The target is a bacterial NADPH-dependent FMN reductase-like domain-containing protein.

Target sequence: MAPRPGQDAGARPAAPADRPHIVIVGGTMRPGSTSERLARHCGQLLQGLGASTVVFPATALELPMYAPERATLHPVAQEFIRETQRCDGMVIASPGYHGGISGLLKNALDYIEELRTDARPYLHGRAVGCIVTAAGWQGANSTLAALRSVVHALRGWPTPLGVAVNSTQSLVDAAGELNPDIAHQLGIMARQILQIAQWREGGNATSAQAAKSPAAALA

Starting minibinder sequence: MTKEELKKEAKEFLKQWSKVYYNDVGDDSDSNEDFKEQIKELLKNYFGITDEDEDPDEYFSFS

Here is the predicted structure of the unmutated complex.
Amino acid sequence: MAPRPGQDAGARPAAPADRPHIVIVGGTMRPGSTSERLARHCGQLLQGLGASTVVFPATALELPMYAPERATLHPVAQEFIRETQRCDGMVIASPGYHGGISGLLKNALDYIEELRTDARPYLHGRAVGCIVTAAGWQGANSTLAALRSVVHALRGWPTPLGVAVNSTQSLVDAAGELNPDIAHQLGIMARQILQIAQWREGGNATSAQAAKSPAAALA
Amino acid sequence: MTKEELKKEAKEFLKQWSKVYYNDVGDDSDSNEDFKEQIKELLKNYFGITDEDEDPDEYFSFS
């Protein structure tokens, strides 16, 4: 399909002060990556709910092995650190490799160490939607647990709903549409991210325009 | 929304998130202190609930 006309899908203005900004990370090095497709679908849902998004696919994250002395020399690593610093939430999508997330994604996440002294260290106060794909439910569930453990160690908030996909089952229906149960779960996860993202806008501002309803979007 | 309605809504909202935290992490980690501080920030800055109003440990001990 041709690129979308205009900038409806991804070229939002720089996140306005009152709009959540969500970083989307993930996929594999293979074209047509299932985990990347799911992450991008969640990004579309988040955009439809009023968020801005930026995507770091796996192909953009072939970074040097993390080391503090050279972490900021790589331009994409600098961008990833900067976008993570300013984000209000994150979506991380990974294949399951040997009971855990991919080494490529784990290495990229290690760069978040550079935010250890930020006013909001690491992923402090940010909801993180976790999407994993693996052959078999045991592998998918084990990978989800591993990813959630990384998010907790980074002081982030994994959403109550994580999306685990058994890649031995069909992701799309006969018409090529995303499986409705998976699409529904992504929608729930997107809303959970935004519930927390709105609180970050008010949580660190001294002149708060805090939302009036704790369960709602903006008042 | 009244203060009591805000407290009720905060408890229901955070009950789900704290349960996720406990299921993933358990009781016995240094990360519990950081999570408690994040809950305090959220209660104060979003819900307007301070330590004088509520013990944040109520949101942290769901099982």
């Amino acid at each position: 399909m041709a690129p979308r006309p205009g900038q409806d899908a991804g070229a939002r203005p720089a996140a306005p002060a009152d709009r959540p900004h969500i970083v989307i990370v993930g996929g594999t090095m293979r074209p047509g990556s299932t985990s990347e497709r799911l992450a991008r679908h969640c990004g579309q849902l988040l955009q439809g709910l009023g968020a801005s998004t930026v995507v770091f696919p796996a192909t953009a994250l072939e970074l040097p092995m993390y080391a503090p002395e050279r972490a900021t020399l790589h331009p994409v690593a600098q961008e990833f650190i900067r976008e993570t610093q300013r984000c209000d939430g994150m979506v991380i999508a990974s294949p399951g490799y040997h009971g855990g997330i991919s080494g490529l994604l784990k290495n990229a996440l290690d760069y978040i160490e550079e935010l250890r002294t930020d006013a909001r260290p690491y992923l402090h106060g940010r909801a993180v939607g976790c999407i994993v794909t693996a052959a078999g439910w045991q592998g998918a569930n084990s990978t989800l647990a591993a990813l959630r453990s990384v998010v907790h160690a980074l002081r982030g908030w994994p959403t109550p709903l994580g999306v685990a996909v058994n890649s031995t089952q069909s992701l799309v229906d006969a018409a090529g549409e995303l499986n409705p149960d998976i699409a529904h779960q992504l929608g729930i996860m997107a809303r959970q991210i935004l519930q927390i993202a709105q609180w970050r806008e008010g949580g660190n501002a001294t002149s708060a325009q805090a939302a009036k309803s704790p369960a709602a979007a903006l008042a | 929304m009244t203060k009591e309605e805000l407290k009720k809504e905060a408890k229901e909202f955070l009950k789900q998130w704290s349960k996720v935290y406990y299921n993933d992490v358990g009781d016995d980690s240094d990360s519990n202190e950081d999570f408690k501080e994040q809950i305090k920030e959220l209660l104060k800055n979003y819900f307007g609930i301070t330590d004088e109003d509520e013990d944040p440990d109520e949101y942290f001990s769901f099982s």

All structures and binding outcomes here are computed predictions, not measurements.

The first variant changed the binder's Glu9 to Lys, Phe35 to Ala, Asn45 to Met and Phe47 to Val. On the target, Glu9 had touched Pro214 and Ala215, Phe35 had touched Trp157, and Phe47 had touched Trp199 and Pro214; Asn45 had no stable partner. The variant was predicted to bind worse, leaving the starting design as the current lead. The binder shifted, and although Met45 reached target Trp199 and Arg200, Lys9 lost contact and Val47 only grazed Trp199. Removing two aromatic rings may have cost more than methionine supplied.

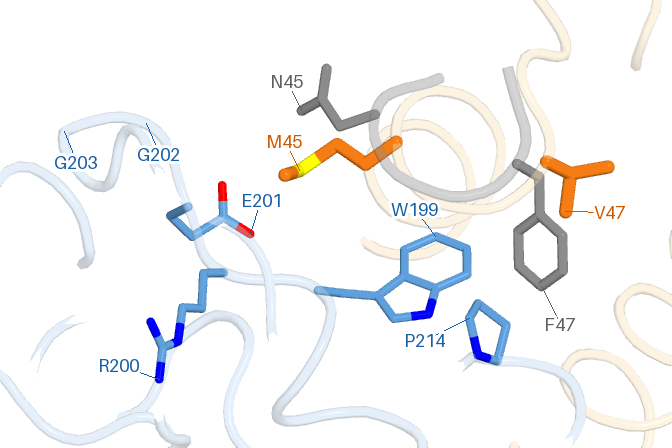
Asn45 to Met and Phe47 to Val near target Trp199, Arg200 and Pro214, with old side chains gray, new ones orange and target residues blue. In every panel, a dashed line is a polar contact in that particular model; the text goes by what most predictions agree on, which may be fewer bonds.

Next came Phe13 to Leu and Tyr21 to Phe in the binder's first helix. Phe13 had rested against target Gln195, Ile196 and Trp199, and Tyr21 against target His152. The modelled interaction got stronger, and this became the current lead. Leu13 kept Gln195 and Trp199, while Phe21 stayed on His152. Leucine may fit more easily against the target helix, and the tyrosine hydroxyl seemed dispensable, but neither edit was isolated.

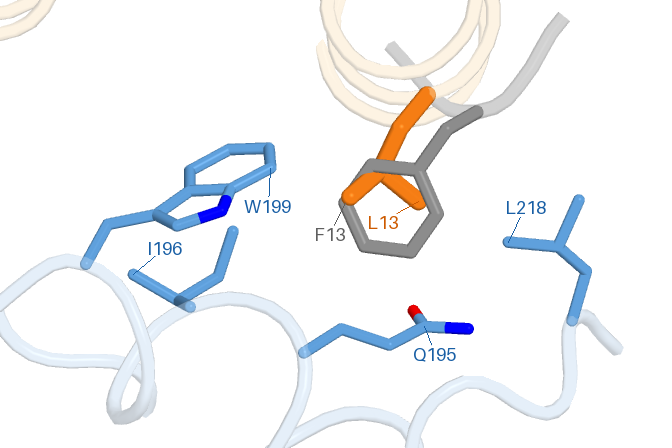
Phe13 to Leu beside target Gln195, Ile196 and Trp199.

Leu13 to Phe was then paired with Val25 to Phe. Leu13 had contacted target Gln195 and Trp199, and Val25 target His152. This was a poorer predicted binder and was set aside. Phe13 met Gln195 and Ile196, and Phe25 met His152, but the binder moved: its Phe21 left His152 and its Asp24 lost a salt bridge to target Arg148. The added bulk may have displaced the helix.

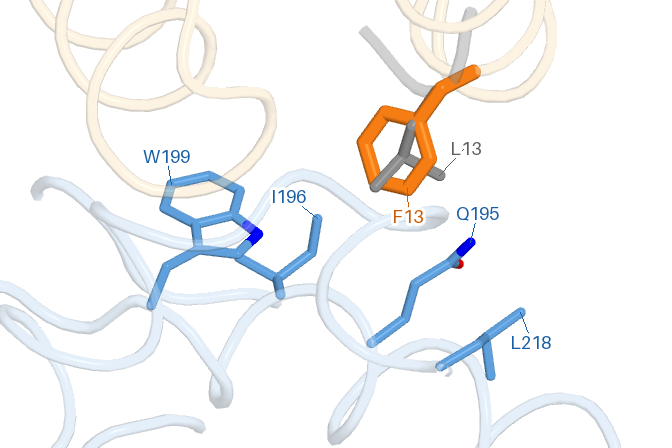
Leu13 to Phe beside target Gln195, Ile196 and Trp199.

The following variant combined Trp17 to Phe, Val25 to Arg, Asp34 to Ile and Tyr46 to Leu. Trp17 had occupied a largely nonpolar target patch of Ala127, Trp157, Thr159, Pro160, Gln192 and Ile196. The others had touched target His152, Arg155 and Trp199, respectively. Together the edits were expected to help, and all entered the current lead. Phe17 traded Gln192 for target Pro158 and the other three kept their partners, although the binder's Asp24 lost its salt bridge. The smaller ring may have seated more snugly, but the gain belonged to the whole set.

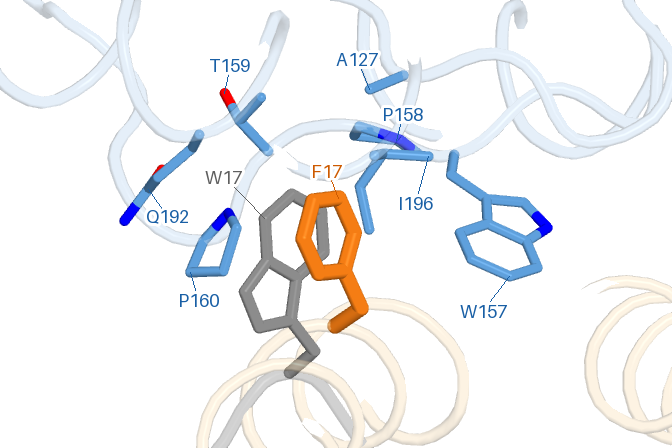
Trp17 to Phe among target Ala127, Trp157, Pro158, Pro160 and Ile196.

Asp24 to Thr was tried with Lys40 to Arg and Tyr59 to Phe. Only Asp24 had engaged the target, lying against Ser149 and His152 and hydrogen bonding to the latter. Predicted binding was worse, so the current lead stood. Thr24 touched target Arg148, Ser149 and His152 without that hydrogen bond, a plausible cost given that the other edited residues stayed off the interface.

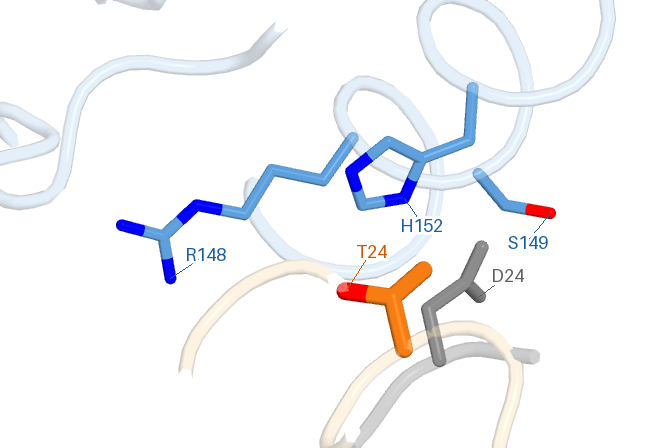
Asp24 to Thr beside target Arg148, Ser149 and His152.

Another variant carried Leu14 to Ser, Phe21 to Leu, Asp24 to Arg and Leu42 to Met. Leu14 had touched target Trp157, and Phe21 and Asp24 had shared target His152. Leu42, in the second helix, had spanned target Trp157, Ile196, Trp199 and Arg200. The variant was predicted to bind far worse and was dropped. It could not be placed reliably, so its contacts were unknown. Reduced hydrophobic surface and a positive charge near target Arg148 were possible causes.

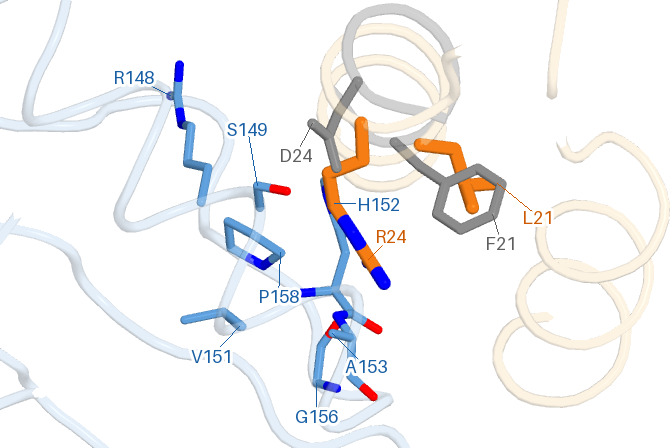
Asp24 to Arg and Phe21 to Leu, overlaid on the earlier design's pose near target Arg148 and His152.

Glu9 to Trp, Phe17 to Leu, Phe21 to Tyr and Arg25 to Ile all fell in the first helix. Glu9 had grazed target Trp199, Phe17 had filled the nonpolar patch, and Phe21 and Arg25 had touched target His152. The modelled interaction got much weaker, and nothing was kept. No dependable binding arrangement emerged, though leucine may have been too small to replace the ring at position 17.

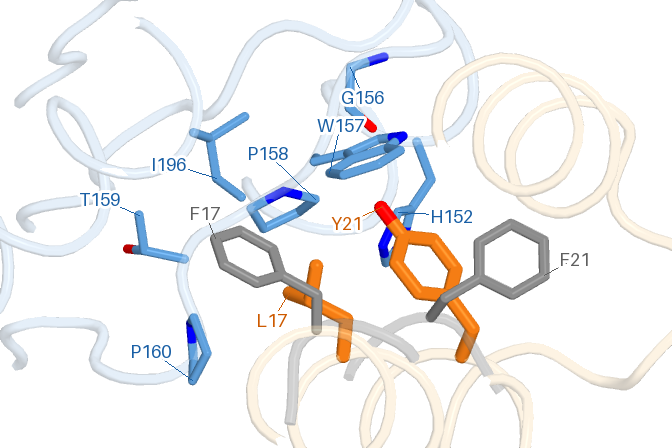
Phe17 to Leu and Phe21 to Tyr, overlaid on the earlier design's pose near target His152, Trp157 and Pro160.

Phe17 to Tyr came with Lys7 to Ile, Arg25 to Val and Phe62 to Tyr. Phe17 had sat in its patch and Arg25 on target His152, while the others lacked lasting contacts. A much poorer predicted binder resulted and was discarded. Tyr17 kept the patch and hydrogen bonded to the backbone of target Gln192, and Val25 kept His152. However, the binder shifted and its Leu6, Val20 and Asp24 lost contacts. Accommodating the hydroxyl may have disturbed packing elsewhere.

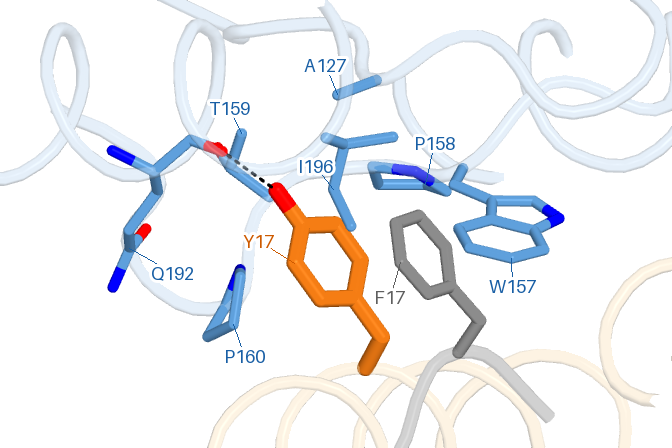
Phe17 to Tyr among target Trp157, Pro160, Gln192 and Ile196.

The next pair was Met1 to Ser and Asp24 to Ser. Met1 had no stable partner, whereas Asp24 had lain against target Ser149 and His152. These edits were expected to hurt badly and were not adopted. Ser24 still hydrogen bonded to His152 but lost the packing, and several second-helix contacts disappeared. This suggested that a hydrogen bond alone could not replace aspartate's shape and charge.

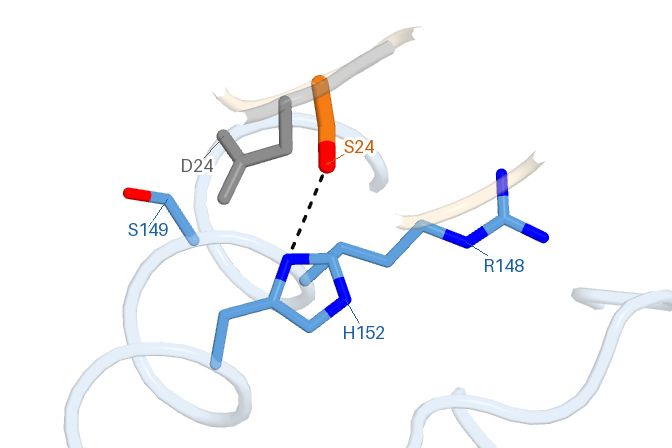
Asp24 to Ser beside target Arg148, Ser149 and His152.

Ser29 to Pro and Ser31 to Leu, early in the second helix, were combined with Phe62 to Ala in the tail. None of the old residues had consistently touched the target. The variant was predicted to bind better and became the current lead. Leu31 only brushed target His152 and Ala153, but the binder's Arg25 gained a hydrogen bond to target Ser149, and its Phe35 reached target His152 and Arg155. Proline often suits the start of a helix and leucine favors helices, so the edits may have worked by positioning their neighbors.

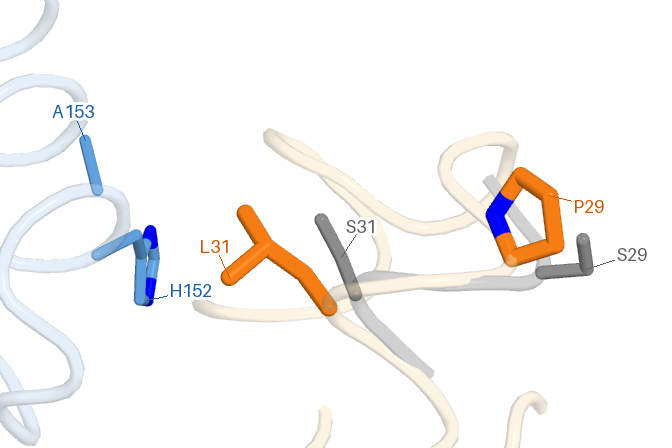
Ser31 to Leu and Ser29 to Pro, with target His152 and Ala153.

Leu14 to Val and Phe17 to Trp altered two residues that had both touched target Trp157, with Phe17 covering the surrounding patch too. The modelled interaction weakened sharply, and the current lead was retained. Trp17 added target Gln192, but Val14 lost contact, as did the binder's Leu6 with target Trp199 and its Phe35 with target His152 and Arg155. The larger ring may have pried the interface apart while valine fell short of it.

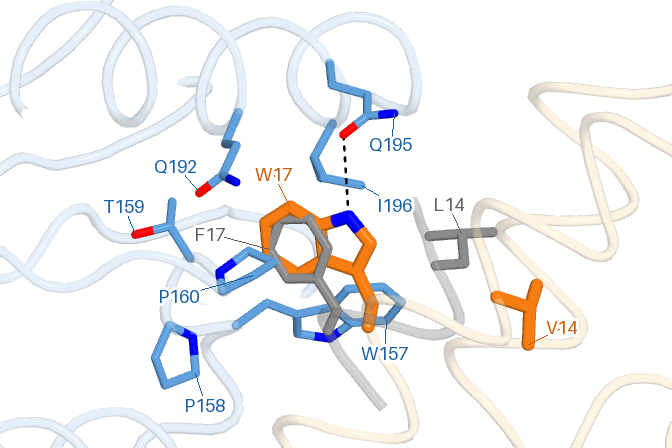
Phe17 to Trp and Leu14 to Val near target Trp157, Pro160 and Gln192.

Leu13 to Phe was next tested with Leu42 to Lys. Leu13 had touched target Gln195 and Trp199, and Leu42 target Trp157, Trp199 and Arg200. The pair was predicted to bind far worse and was rejected. With no trustworthy placement to inspect, one likely explanation was the cost of burying lysine's charge between tryptophans and beside an arginine, though Phe13 may have contributed.

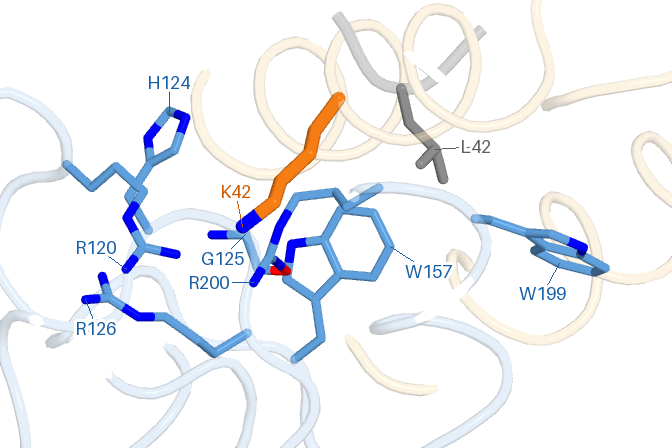
Leu42 to Lys, overlaid on the earlier design's pose near target Trp157, Trp199 and Arg200.

Another variant joined Asp24 to Thr with Leu46 to Tyr. Asp24 had hydrogen bonded to target His152, and Leu46 had leaned on target Trp199. It was a poorer predicted binder and was not kept. Thr24 again packed without the hydrogen bond. Tyr46 stayed on Trp199, but the binder's Leu6 left that ring and its Leu42 left target Trp157, so either edit could have been responsible.

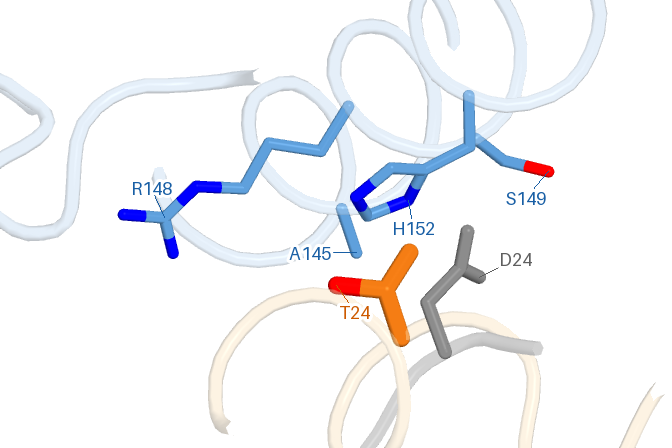
Asp24 to Thr near target Ala145, Arg148, Ser149 and His152.

Asp24 to Gln and Leu31 to Val followed. Asp24 had engaged target Ser149 and His152, while Leu31 had skimmed target His152 and Ala153. Predicted binding was much worse, leaving the current lead unchanged. Gln24 hydrogen bonded to the backbone of target Ala145 instead of His152, Val31 made no lasting contact, and the binder's Arg25 lost its bonds to Ser149. Glutamine's longer reach may have rearranged this polar cluster.

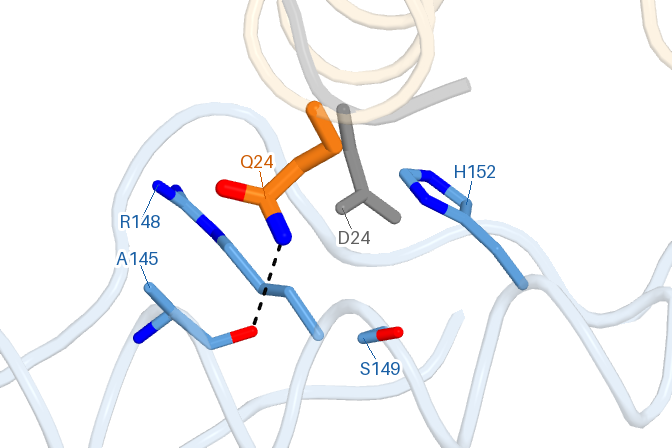
Asp24 to Gln near target Ala145, Arg148 and His152.

The next set was Leu6 to Arg, Leu14 to Ile, Asp24 to Thr and Arg25 to Leu. The leucines had touched target Trp199 and Trp157, respectively, while Asp24 had bonded to target His152 and Arg25 to target Ser149. The set was expected to hurt greatly and was dropped. Arg6 lost contact, Ile14 only grazed the tryptophans, and Thr24 and Leu25 packed without hydrogen bonds. Nonpolar and polar losses probably added up.

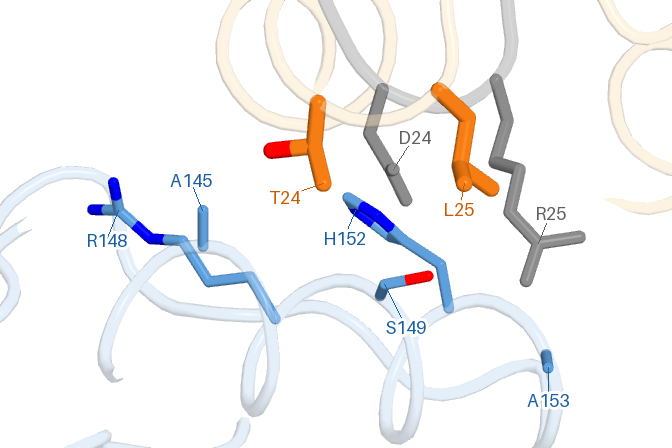
Asp24 to Thr and Arg25 to Leu near target Arg148, Ser149 and His152.

Glu9 to Asp, Val20 to Leu, Arg25 to Glu and Ile34 to Arg were made together. On the target, Glu9 had brushed Trp199, and Val20 had touched Arg148, Pro158 and Pro160; Arg25 had engaged Ser149 and His152, and Ile34 had touched Arg155. The modelled interaction became far weaker, and the current lead stayed. The binder's position was too uncertain to assign contacts. Repulsion between Arg34 and target Arg155, crowding by Leu20 or loss of Arg25's bonds could each have mattered.

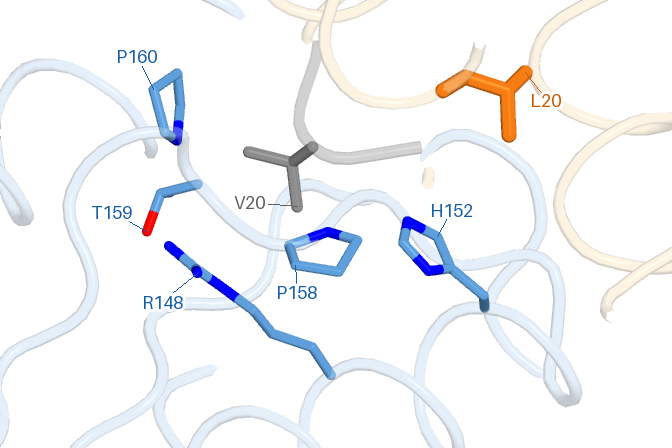
Val20 to Leu, overlaid on the earlier design's pose near target Arg148, Pro158 and Pro160.

Leu6 to Arg and Asp24 to Thr were also tried with two loop edits, Asp27 to Asn and Phe60 to Glu. Leu6 had touched target Trp199 and Asp24 target Ser149 and His152; the loop residues had no regular partners. The variant was predicted to bind worse and was set aside. Arg6 disengaged, Thr24 lacked the hydrogen bond, and the binder's Phe35 lost target His152, Arg155 and Gly156. These losses probably outweighed closer contact between the binder's Leu31 and target His152.

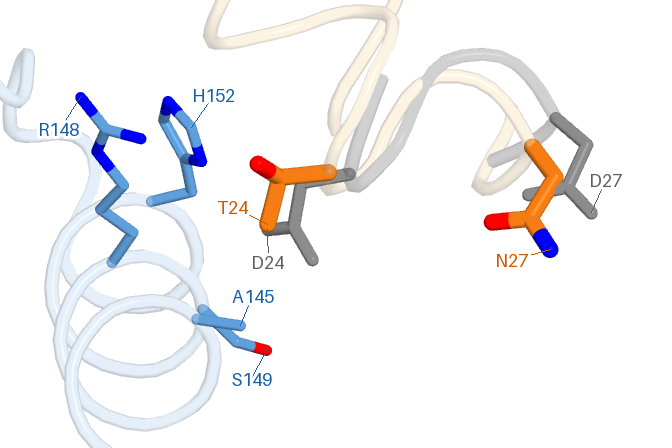
Asp24 to Thr and Asp27 to Asn, with target Arg148, Ser149 and His152.

The best design overall was the tenth variant, predicted to bind far better than the start. It carried Phe13 to Leu, Trp17 to Phe, Tyr21 to Phe, Val25 to Arg, Ser29 to Pro, Ser31 to Leu, Asp34 to Ile, Tyr46 to Leu and Phe62 to Ala.

Final sequence: MTKEELKKEAKELLKQFSKVFYNDRGDDPDLNEIFKEQIKELLKNLFGITDEDEDPDEYFSAS

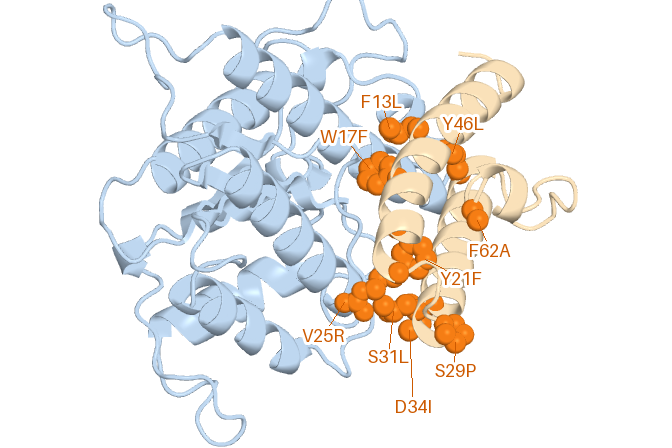
The whole final complex, with the target pale blue, the binder pale orange and side chains that differ from the start as orange spheres.

For this target, the predictions favored two helices presenting closely fitted hydrophobic side chains, although edits always came in groups and single-position preferences remain inferences. Binder Phe17 suited the patch around target Trp157, Pro160 and Ile196. Binder leucines at 6, 13, 42 and 46 surrounded target Trp199, while Leu14, Phe35, Ile39 and Leu42 covered target Trp157. The binder's Val20, Phe21 and Ile34 extended this surface onto target Pro160, His152 and Arg155, respectively.

At the polar edge, the predictions favored binder Asp24 bonding to target His152 and binder Arg25 to target Ser149, possibly supported by Pro29 and Leu31. The binder's Gln38 hydrogen bonded to target Gly125, Arg155 and Trp157, and its Glu41 to target His124, but neither was varied. The predictions argued against replacing Asp24, putting Trp, Tyr or Leu at 17, restoring Phe at 13, replacing Leu14 with shorter or beta-branched residues, and placing a positive charge at 6 or 42.